Scientist: The target is large ribosomal subunit protein uL10 from the Parcubacteria group.

Target sequence: MPLTKEKKQEIVKDLDEKIKKQKAMIFVNFKGLKMDEISKLRSELRKSDAGFTVFKKTLMNIAFKNNQIDVDAKELKEEVGVVFGFSDPISPAKIAYNFSKDNPNLKIVSGFMDGSVISEEQVLELAKLPSREELLGKLVGTIQAPISGFVAVLEGNIKGLIYTLKQVKS

Starting minibinder: PSVRERIKRAVRVQTARHARIIAAKGTATADDFYAWVRDSQAAAKRIEPKITILQVLKFIHEVLPDLQ

The predicted pose of the binder on its target:
């Protein structure tokens, strides 16, 4: 059955929602990547509030124009997918980079962050930075001796930071 | 001082400021991270208007060991 106008509109709507929510997009070539490898990638991404989605280039371009993103998906050669990061820009880059080292058929092409396109080299620079949790942990660790009674007492919505601090100390 | 050193100093000031805010609160959240990055970018933009979040994150990483 050919793709209907209604189905195309649904796909573009889904893309629009993801683009509005994202903190970073990593564009990847996945030619030759097997289904079990894609499932493994999606599983790793899910752990960090991220996802991997494959789109037709023409539908991607519609969504990019809807969101004033100056990216032409036709310039992204061959089979292109998008790694979305929804909670921070660092984790999607790290996961994609680490996955590409073990799975050569996944190749980082470029990305989009801070309202502009970033190159493959810039994605790699981003992937090599400490995680958000690690940076926050280092910041908390700089608190000086006059407040030595303050020992990473963390409350509320930061389970991940508490876990990271315990792992650094161990 | 060079443009780079002026930016690094501006980011260091914001990093120290956010360390004090977090210390006073006793908690650190994802929102604190975003505020730290955004304030650091805003301060750096007074020197280099086209500075990106990636560049700001790199400066943040550089200044953390040196925070006094």
């Amino acid at each position: 059955m050919p793709l209907t106008k209604e189905k195309k509109q649904e796909i573009v709507k889904d893309l629009d929602e993801k683009i509005k929510k994202q903190k970073a997009m990593i564009f990847v070539n996945f030619k030759g990547l097997k289904m079990d490898e894609i499932s493994k990638l999606r599983s790793e991404l899910r752990k960090s509030d991220a996802g991997f989605t494959v789109f037709k280039k023409t539908l991607m371009n519609i969504a990019f124009k809807n969101n004033q993103i100056d990216v032409d998906a036709k310039e992204l050669k061959e089979e292109v997918g998008v790694v979305f990061g929804f909670s921070d820009p660092i984790s999607p880059a790290k996961i994609a980079y680490n996955f590409s080292k073990d799975n050569p058929n996944l190749k980082i092409v470029s990305g989009f962050m801070d309202g502009s396109v970033i190159s493959e080299e810039q994605v790699l620079e981003l992937a090599k930075l400490p995680s958000r949790e690690e940076l926050l942990g280092k910041l908390v660790g700089t608190i000086q001796a006059p407040i030595s009674g303050f020992v990473a007492v963390l409350e509320g919505n930061i389970k991940g930071l508490i876990y990271t601090l315990k792992q650094v100390k161990s | 001082p060079s443009v780079r050193e002026r930016i690094k100093r501006a980011v260091r000031v914001q990093t120290a400021r956010h360390a004090r805010i977090i210390a006073a609160k006793g908690t650190a959240t994802a929102d604190d991270f975003y505020a730290w990055v955004r304030d650091s970018q805003a301060a750096a933009k007074r020197i280099e208007p086209k500075i990106t979040i990636l560049q700001v994150l790199k400066f943040i990483h550089e200044v953390l060991p040196d925070l006094q």

Colleague: All structures and binding effects here are computed predictions rather than laboratory measurements.

Scientist: Is a mutant with L54F and H61Y something I'd regret ordering?

Colleague: Probably; predicted binding gets far worse. In the binder's third helix, L54 rests against the target's Q122 and L126, and H61 against its P130. The mutant has no reliable bound arrangement. Larger rings may crowd this patch, but neither edit can be blamed alone.

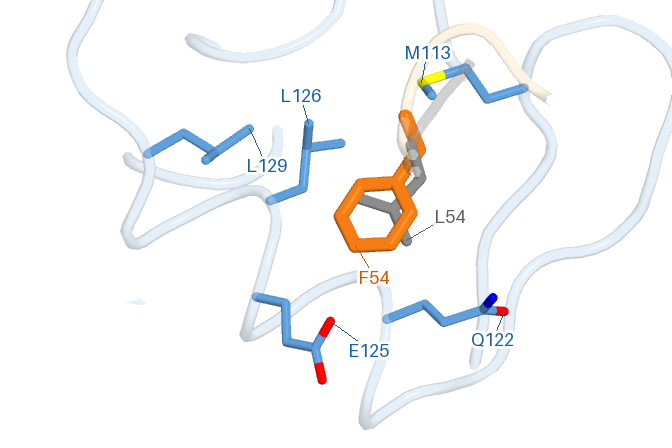
L54F beside target Q122, E125 and L126, with the old side chain gray, the new one orange and target residues blue. Only one of the repeated predictions is pictured each time, with dashes for its possible hydrogen bonds; the discussion ignores those that don't recur across predictions.

Scientist: With A28P and L54K, does the binder become less sticky?

Colleague: Yes, far less sticky in the prediction, with no convincing placement. The binder's loop residue A28 only grazes target L136, V140 and L161, and proline would restrict that loop. Lysine at 54 puts a charge where leucine meets the target's oily L126, a plausible penalty.

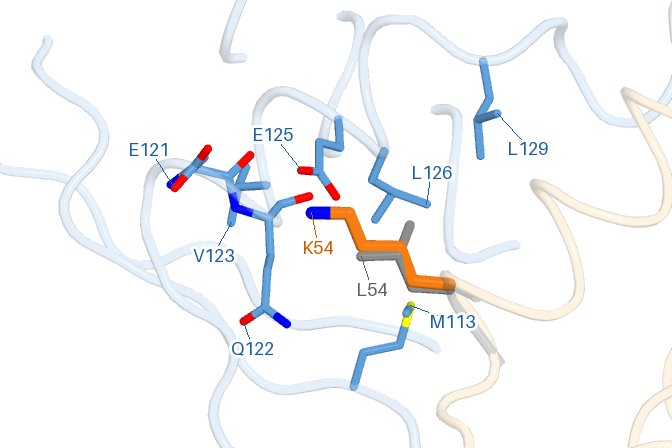
L54K overlaid on the earlier pose, near target Q122, E125 and L126.

Scientist: If T29M and L54N go in, is the complex more or less stable?

Colleague: Far less stable, as modelled, and its geometry is uncertain. Binder T29, in the loop, only brushes target L136. Asparagine at 54 is close to leucine in size but polar, so it may cover the target's L126 poorly.

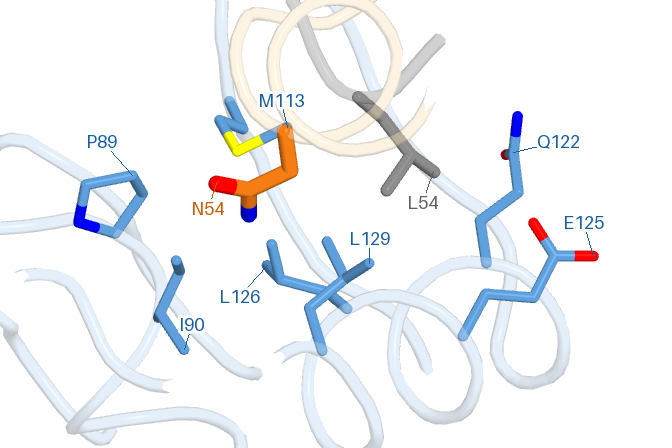
L54N overlaid on the earlier pose, near target M113, Q122 and L126.

Scientist: Does the mutant with H18F and I60T bind more tightly than the best design so far?

Colleague: No, it is predicted to bind about as tightly. In the first helix, phenylalanine turns a glancing contact with target L139 into packing against L136 and L139. Threonine at 60 gives up a faint touch on target L135. Elsewhere, binder A28, A30 and F33 gain contacts while W36 loses target L135. These changes may cancel, and the starting design stays.

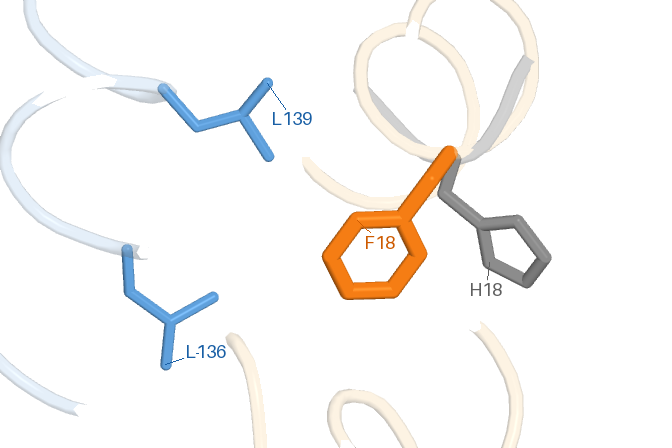
H18F near target L136 and L139, with the old binder overlaid on the new pose.

Scientist: Up, down or flat: binding after A28Q, Y34K, Q41R and H61F?

Colleague: Sharply down, by prediction, with no dependable fit. Binder Q41, in the second helix, starts with a hydrogen bond to target D114, and H61 lies against target P130; A28 and Y34 make only light contact. Arginine could in principle pair with D114, but four simultaneous edits obscure the cause.

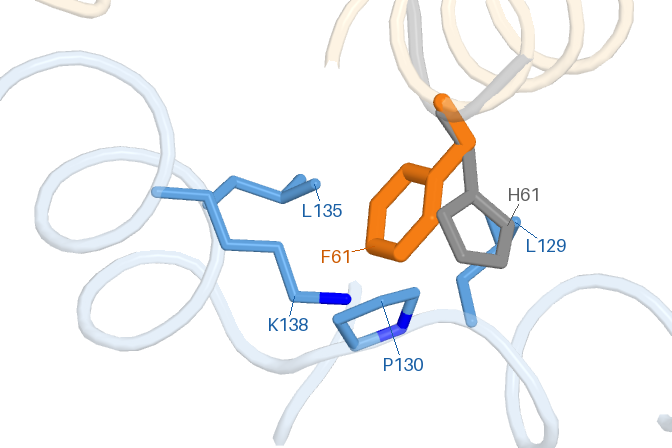
H61F overlaid on the earlier pose, near target P130, L135 and K138.

Scientist: Do L54K and L67I reduce the binder's hold?

Colleague: Yes, the computed hold is greatly reduced, and no clear binding position emerges. Binder L67 sits against target T142, and isoleucine changes its branching while keeping it hydrophobic. The charge at 54, beside target L126, seems the likelier culprit, though it isn't isolated.

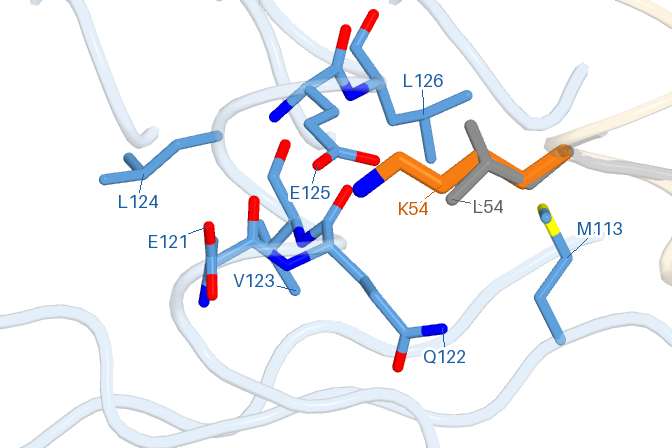
L54K overlaid on the earlier pose, among target Q122, V123 and L126.

Scientist: Would I regret ordering A19D with Y34P?

Colleague: Probably; expected binding is much worse, without a trustworthy pose. Binder A19 nestles against target L139, an unfavorable neighbor for a charged aspartate. Y34 hardly reaches target K23, but proline there removes a backbone hydrogen bond donor and could distort the second helix.

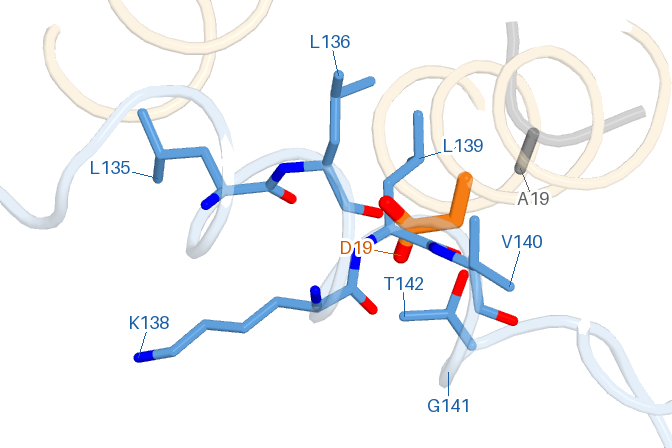
A19D overlaid on the earlier pose, near target L136, L139 and T142.

Scientist: Do A23E and Y34N make the binder less sticky?

Colleague: No, it is predicted to become stickier. Glutamate at 23 keeps alanine's contact with target I143. Asparagine at 34 trades a marginal touch on target K23 for a hydrogen bond to the backbone of S87, in a target loop. Binder A28, F33 and K58 also gain packing. The new bond is an appealing explanation, although the edits come together. Both carry forward in the best design so far.

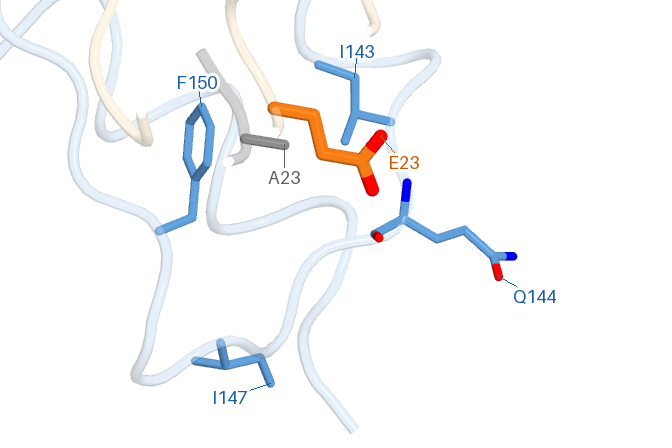
A23E beside target I143, Q144 and F150.

Scientist: With E23M and L57I added, is the complex more or less stable?

Colleague: About equally stable, as computed. Methionine at 23 shifts from target I143 to V140, Q144 and F150. Isoleucine at 57 preserves leucine's contacts with target I90 and L129, suggesting that either hydrophobic shape serves. Despite some gains elsewhere, including a hydrogen bond from binder H61 to target K138, neither edit is kept.

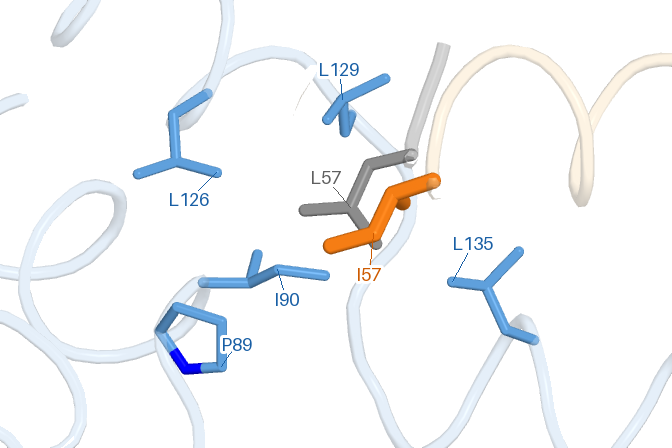
L57I beside target I90, L126 and L129.

Scientist: Does the mutant with I53M and L57A bind more tightly?

Colleague: No, far less tightly in the prediction. Methionine at 53 retains packing on target M113 and D114, keeps the backbone hydrogen bond to D114, and adds P89. Alanine at 57 loses target I90 and scarcely reaches L129. That points to an unfilled hydrophobic space beneath the third helix, though I53M may contribute.

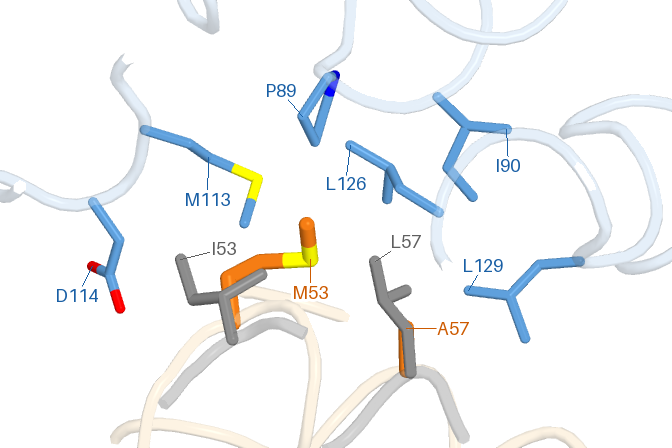
I53M and L57A among target I90, M113, D114 and L129.

Scientist: After G26Y and F33Y, is binding up, down or flat?

Colleague: Predicted binding is down. Tyrosine at loop position 26 makes fuller contact with target F150. At 33, however, phenylalanine lies against target D88, R132, L135 and L136, while tyrosine keeps only R132 and L135. Binder N34 also loses its bond to target S87. The added hydroxyl may displace the second helix, or the loop may need glycine's flexibility.

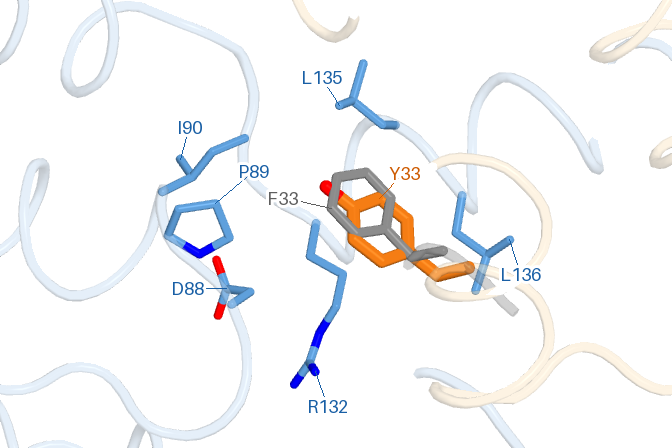
F33Y among target D88, R132, L135 and L136.

Scientist: Do L57Q and H61F loosen the hold?

Colleague: Yes, the modelled hold is far weaker, and the binder cannot be placed with confidence. Glutamine brings a polar amide to where L57 meets target I90 and L129, which fits the idea that this site needs hydrophobic bulk. Phenylalanine at 61, by target P130, may add to the damage.

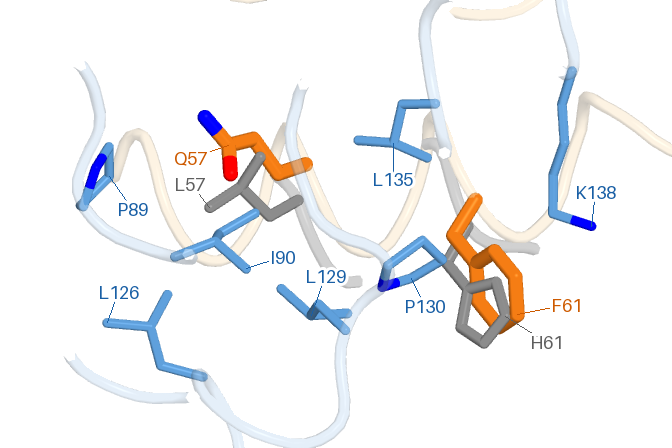
H61F and L57Q near target I90, L129 and P130.

Scientist: Is E23L with K58M an order I'd regret?

Colleague: Not really; predicted binding is about unchanged, and the edits aren't retained. Leucine at 23 keeps target I143 and adds Q144. Methionine at 58 gives up the salt bridge to target E125, only skimming it and L129. Either that bridge matters little or the new packing compensates.

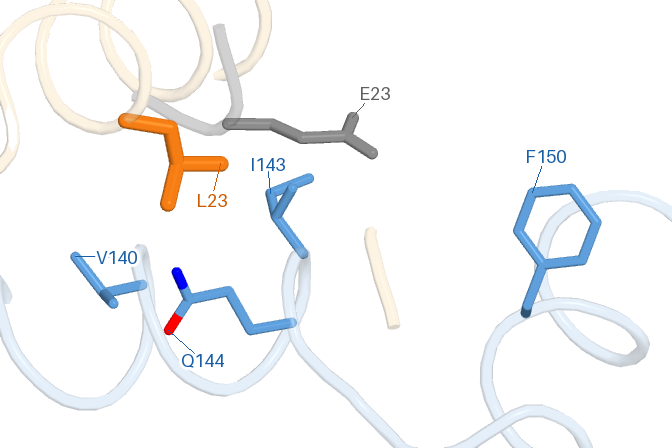
E23L beside target I143 and Q144.

Scientist: With G26I, A28I, W36G and L64Y, does the binder become less sticky?

Colleague: Yes, much less sticky by prediction, with no settled pose. Binder W36 covers target L135, L136 and L139, and L64 meets target L135, K138 and L139. Glycine removes the large ring and tends to destabilize helices, so W36G is a natural suspect. Tyrosine at 64 and the loop isoleucines could also crowd the interface.

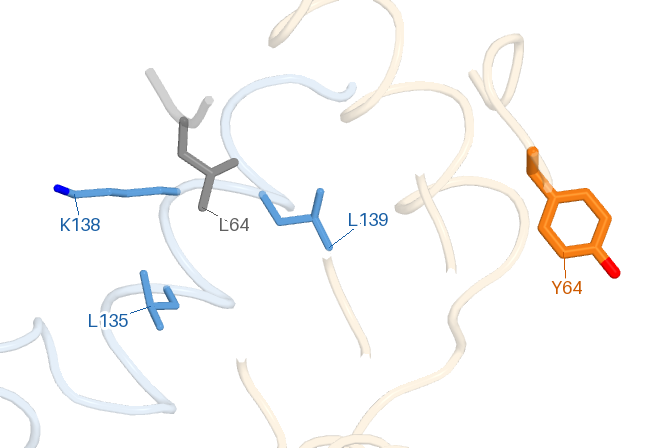
L64Y overlaid on the earlier pose, near target L135, K138 and L139.

Scientist: Would T15L, I22F, G26L and T27Y make the complex more or less stable?

Colleague: Far less stable, as modelled. In the first helix, L15 gains packing on target L139, and F22 on target L136 and L139. The new loop residues remain at the fringe. Binder A30 loses target R132 and binder L54 loses target E125, but the contacts don't readily explain so large a drop.

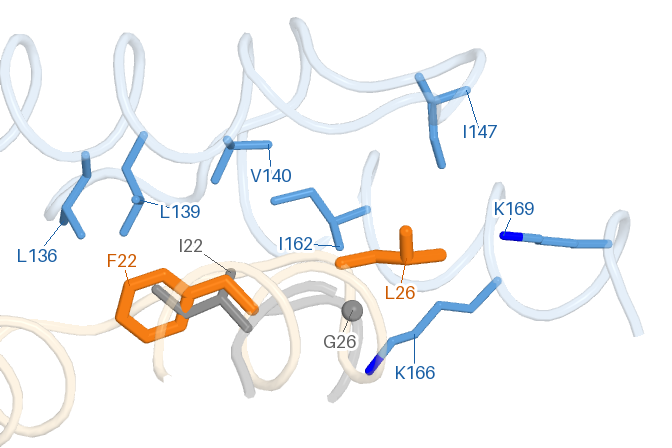
I22F and G26L near target L136, L139 and I147.

Scientist: Do I51Q and L54F give tighter binding than the best design so far?

Colleague: No, predicted binding is weaker. Loop position 51 just brushes target D114 either way. Phenylalanine at 54 keeps target Q122, E125 and L126 and adds M113, but binder L57 and K58 lose their packing on target L129 and E125, respectively. The bigger ring may push its neighbors away.

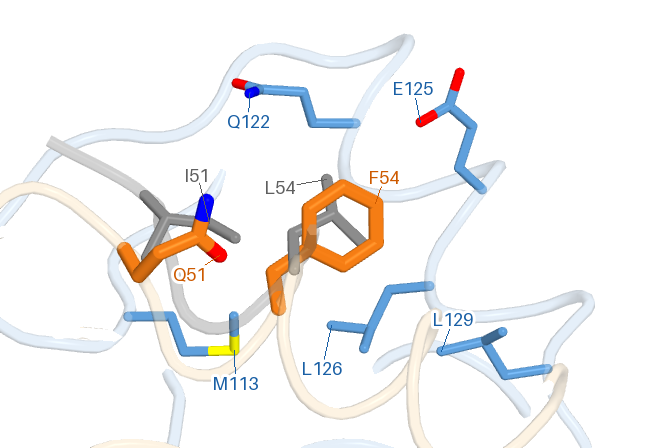
L54F and I51Q with target M113, Q122, E125 and L126.

Scientist: Up, down or flat with I22A and E23Q?

Colleague: Essentially flat in the prediction, so neither is adopted. Binder I22 makes only light contacts, and alanine still grazes target L139 and V140. Glutamine at 23 lies against target I143 as glutamate does, suggesting that the negative charge is dispensable.

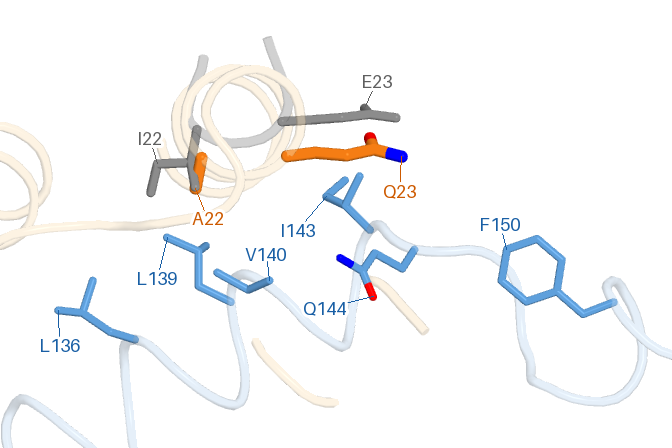
E23Q and I22A near target L139, V140 and I143.

Scientist: Do G26W and T27W reduce how well the binder holds on?

Colleague: Yes, the expected hold is reduced. The original loop residues lightly touch the target's stretch from F150 to V153, while neither tryptophan finds a lasting contact. The rings may constrain the loop without burying useful surface.

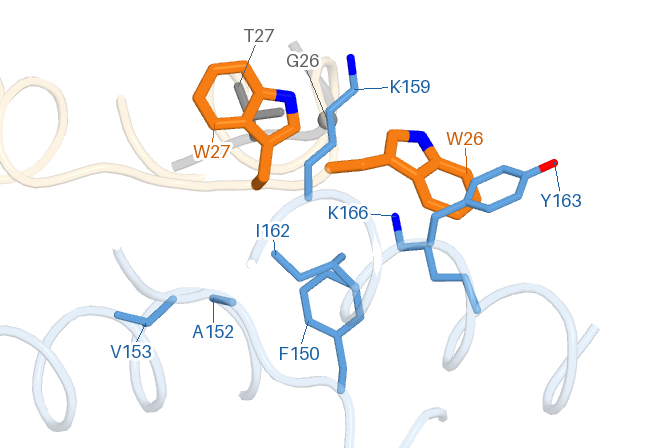
G26W and T27W with target F150, A152 and V153.

Scientist: Would I regret ordering T15V, I53L, H61S and P65D together?

Colleague: No, predicted binding improves, and all four are kept. Valine at 15 turns threonine's faint touch on target L139 into hydrophobic packing. Leucine at 53 keeps target M113 and D114, though without the backbone hydrogen bond, and serine at 61 still meets target P130. Aspartate at 65 forms a salt bridge with target K138 where proline has no steady partner, and removing proline may also help the third helix. Binder L57 loses target I90, and L64 loses target L139. No single edit can take the credit.

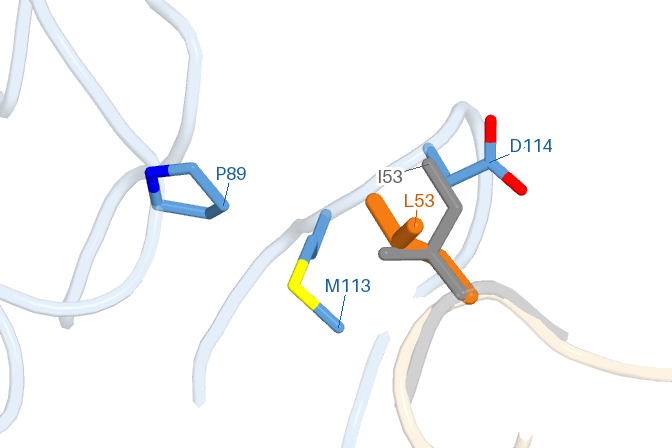
I53L beside target P89, M113 and D114.

Scientist: Which design is best overall?

Colleague: That one, with T15V, A23E, Y34N, I53L, H61S and P65D. It is predicted to bind far better than the start, with a confidently modelled interface.

Final sequence: PSVRERIKRAVRVQVARHARIIEAKGTATADDFNAWVRDSQAAAKRIEPKITLLQVLKFISEVLDDLQ

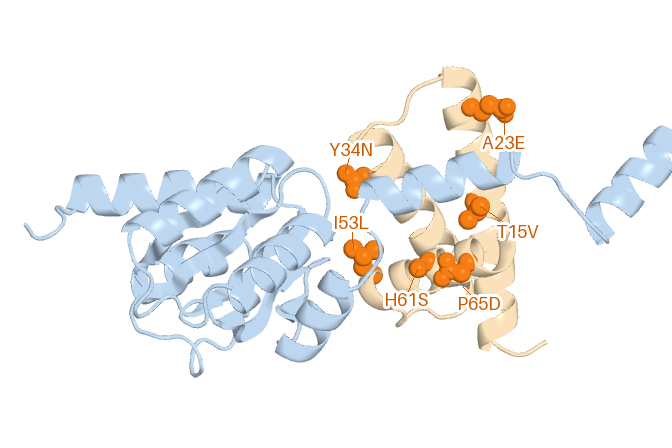
The final complex, with the target pale blue, the binder pale orange and side chains that differ from the start as orange spheres.

Scientist: What does this target want from a binder?

Colleague: The predictions favor hydrophobic cover over two patches. The target's L135, L136 and L139 take the binder's aromatic F33 and W36, the smaller V15 and A19, and L64. The target's M113, L126 and L129 take medium aliphatic side chains at binder positions 53, 54 and 57, with leucine preferred at 54.

Around those patches, the favored design has polar partners: binder N34 for the target's S87 backbone, Q41 for its D114, and D65 for its K138. The binder's K58 salt bridge appears replaceable, position 23 accepts varied side chains, and a small serine suffices at 61.

The predictions disfavor polar or aromatic residues at 54, small or polar ones at 57, and bulk at 26. Mutants with phenylalanine or tyrosine at 61, aspartate at 19, or a replacement for F33 or W36 also fare poorly. Since every mutant combines edits, each of these preferences is an inference.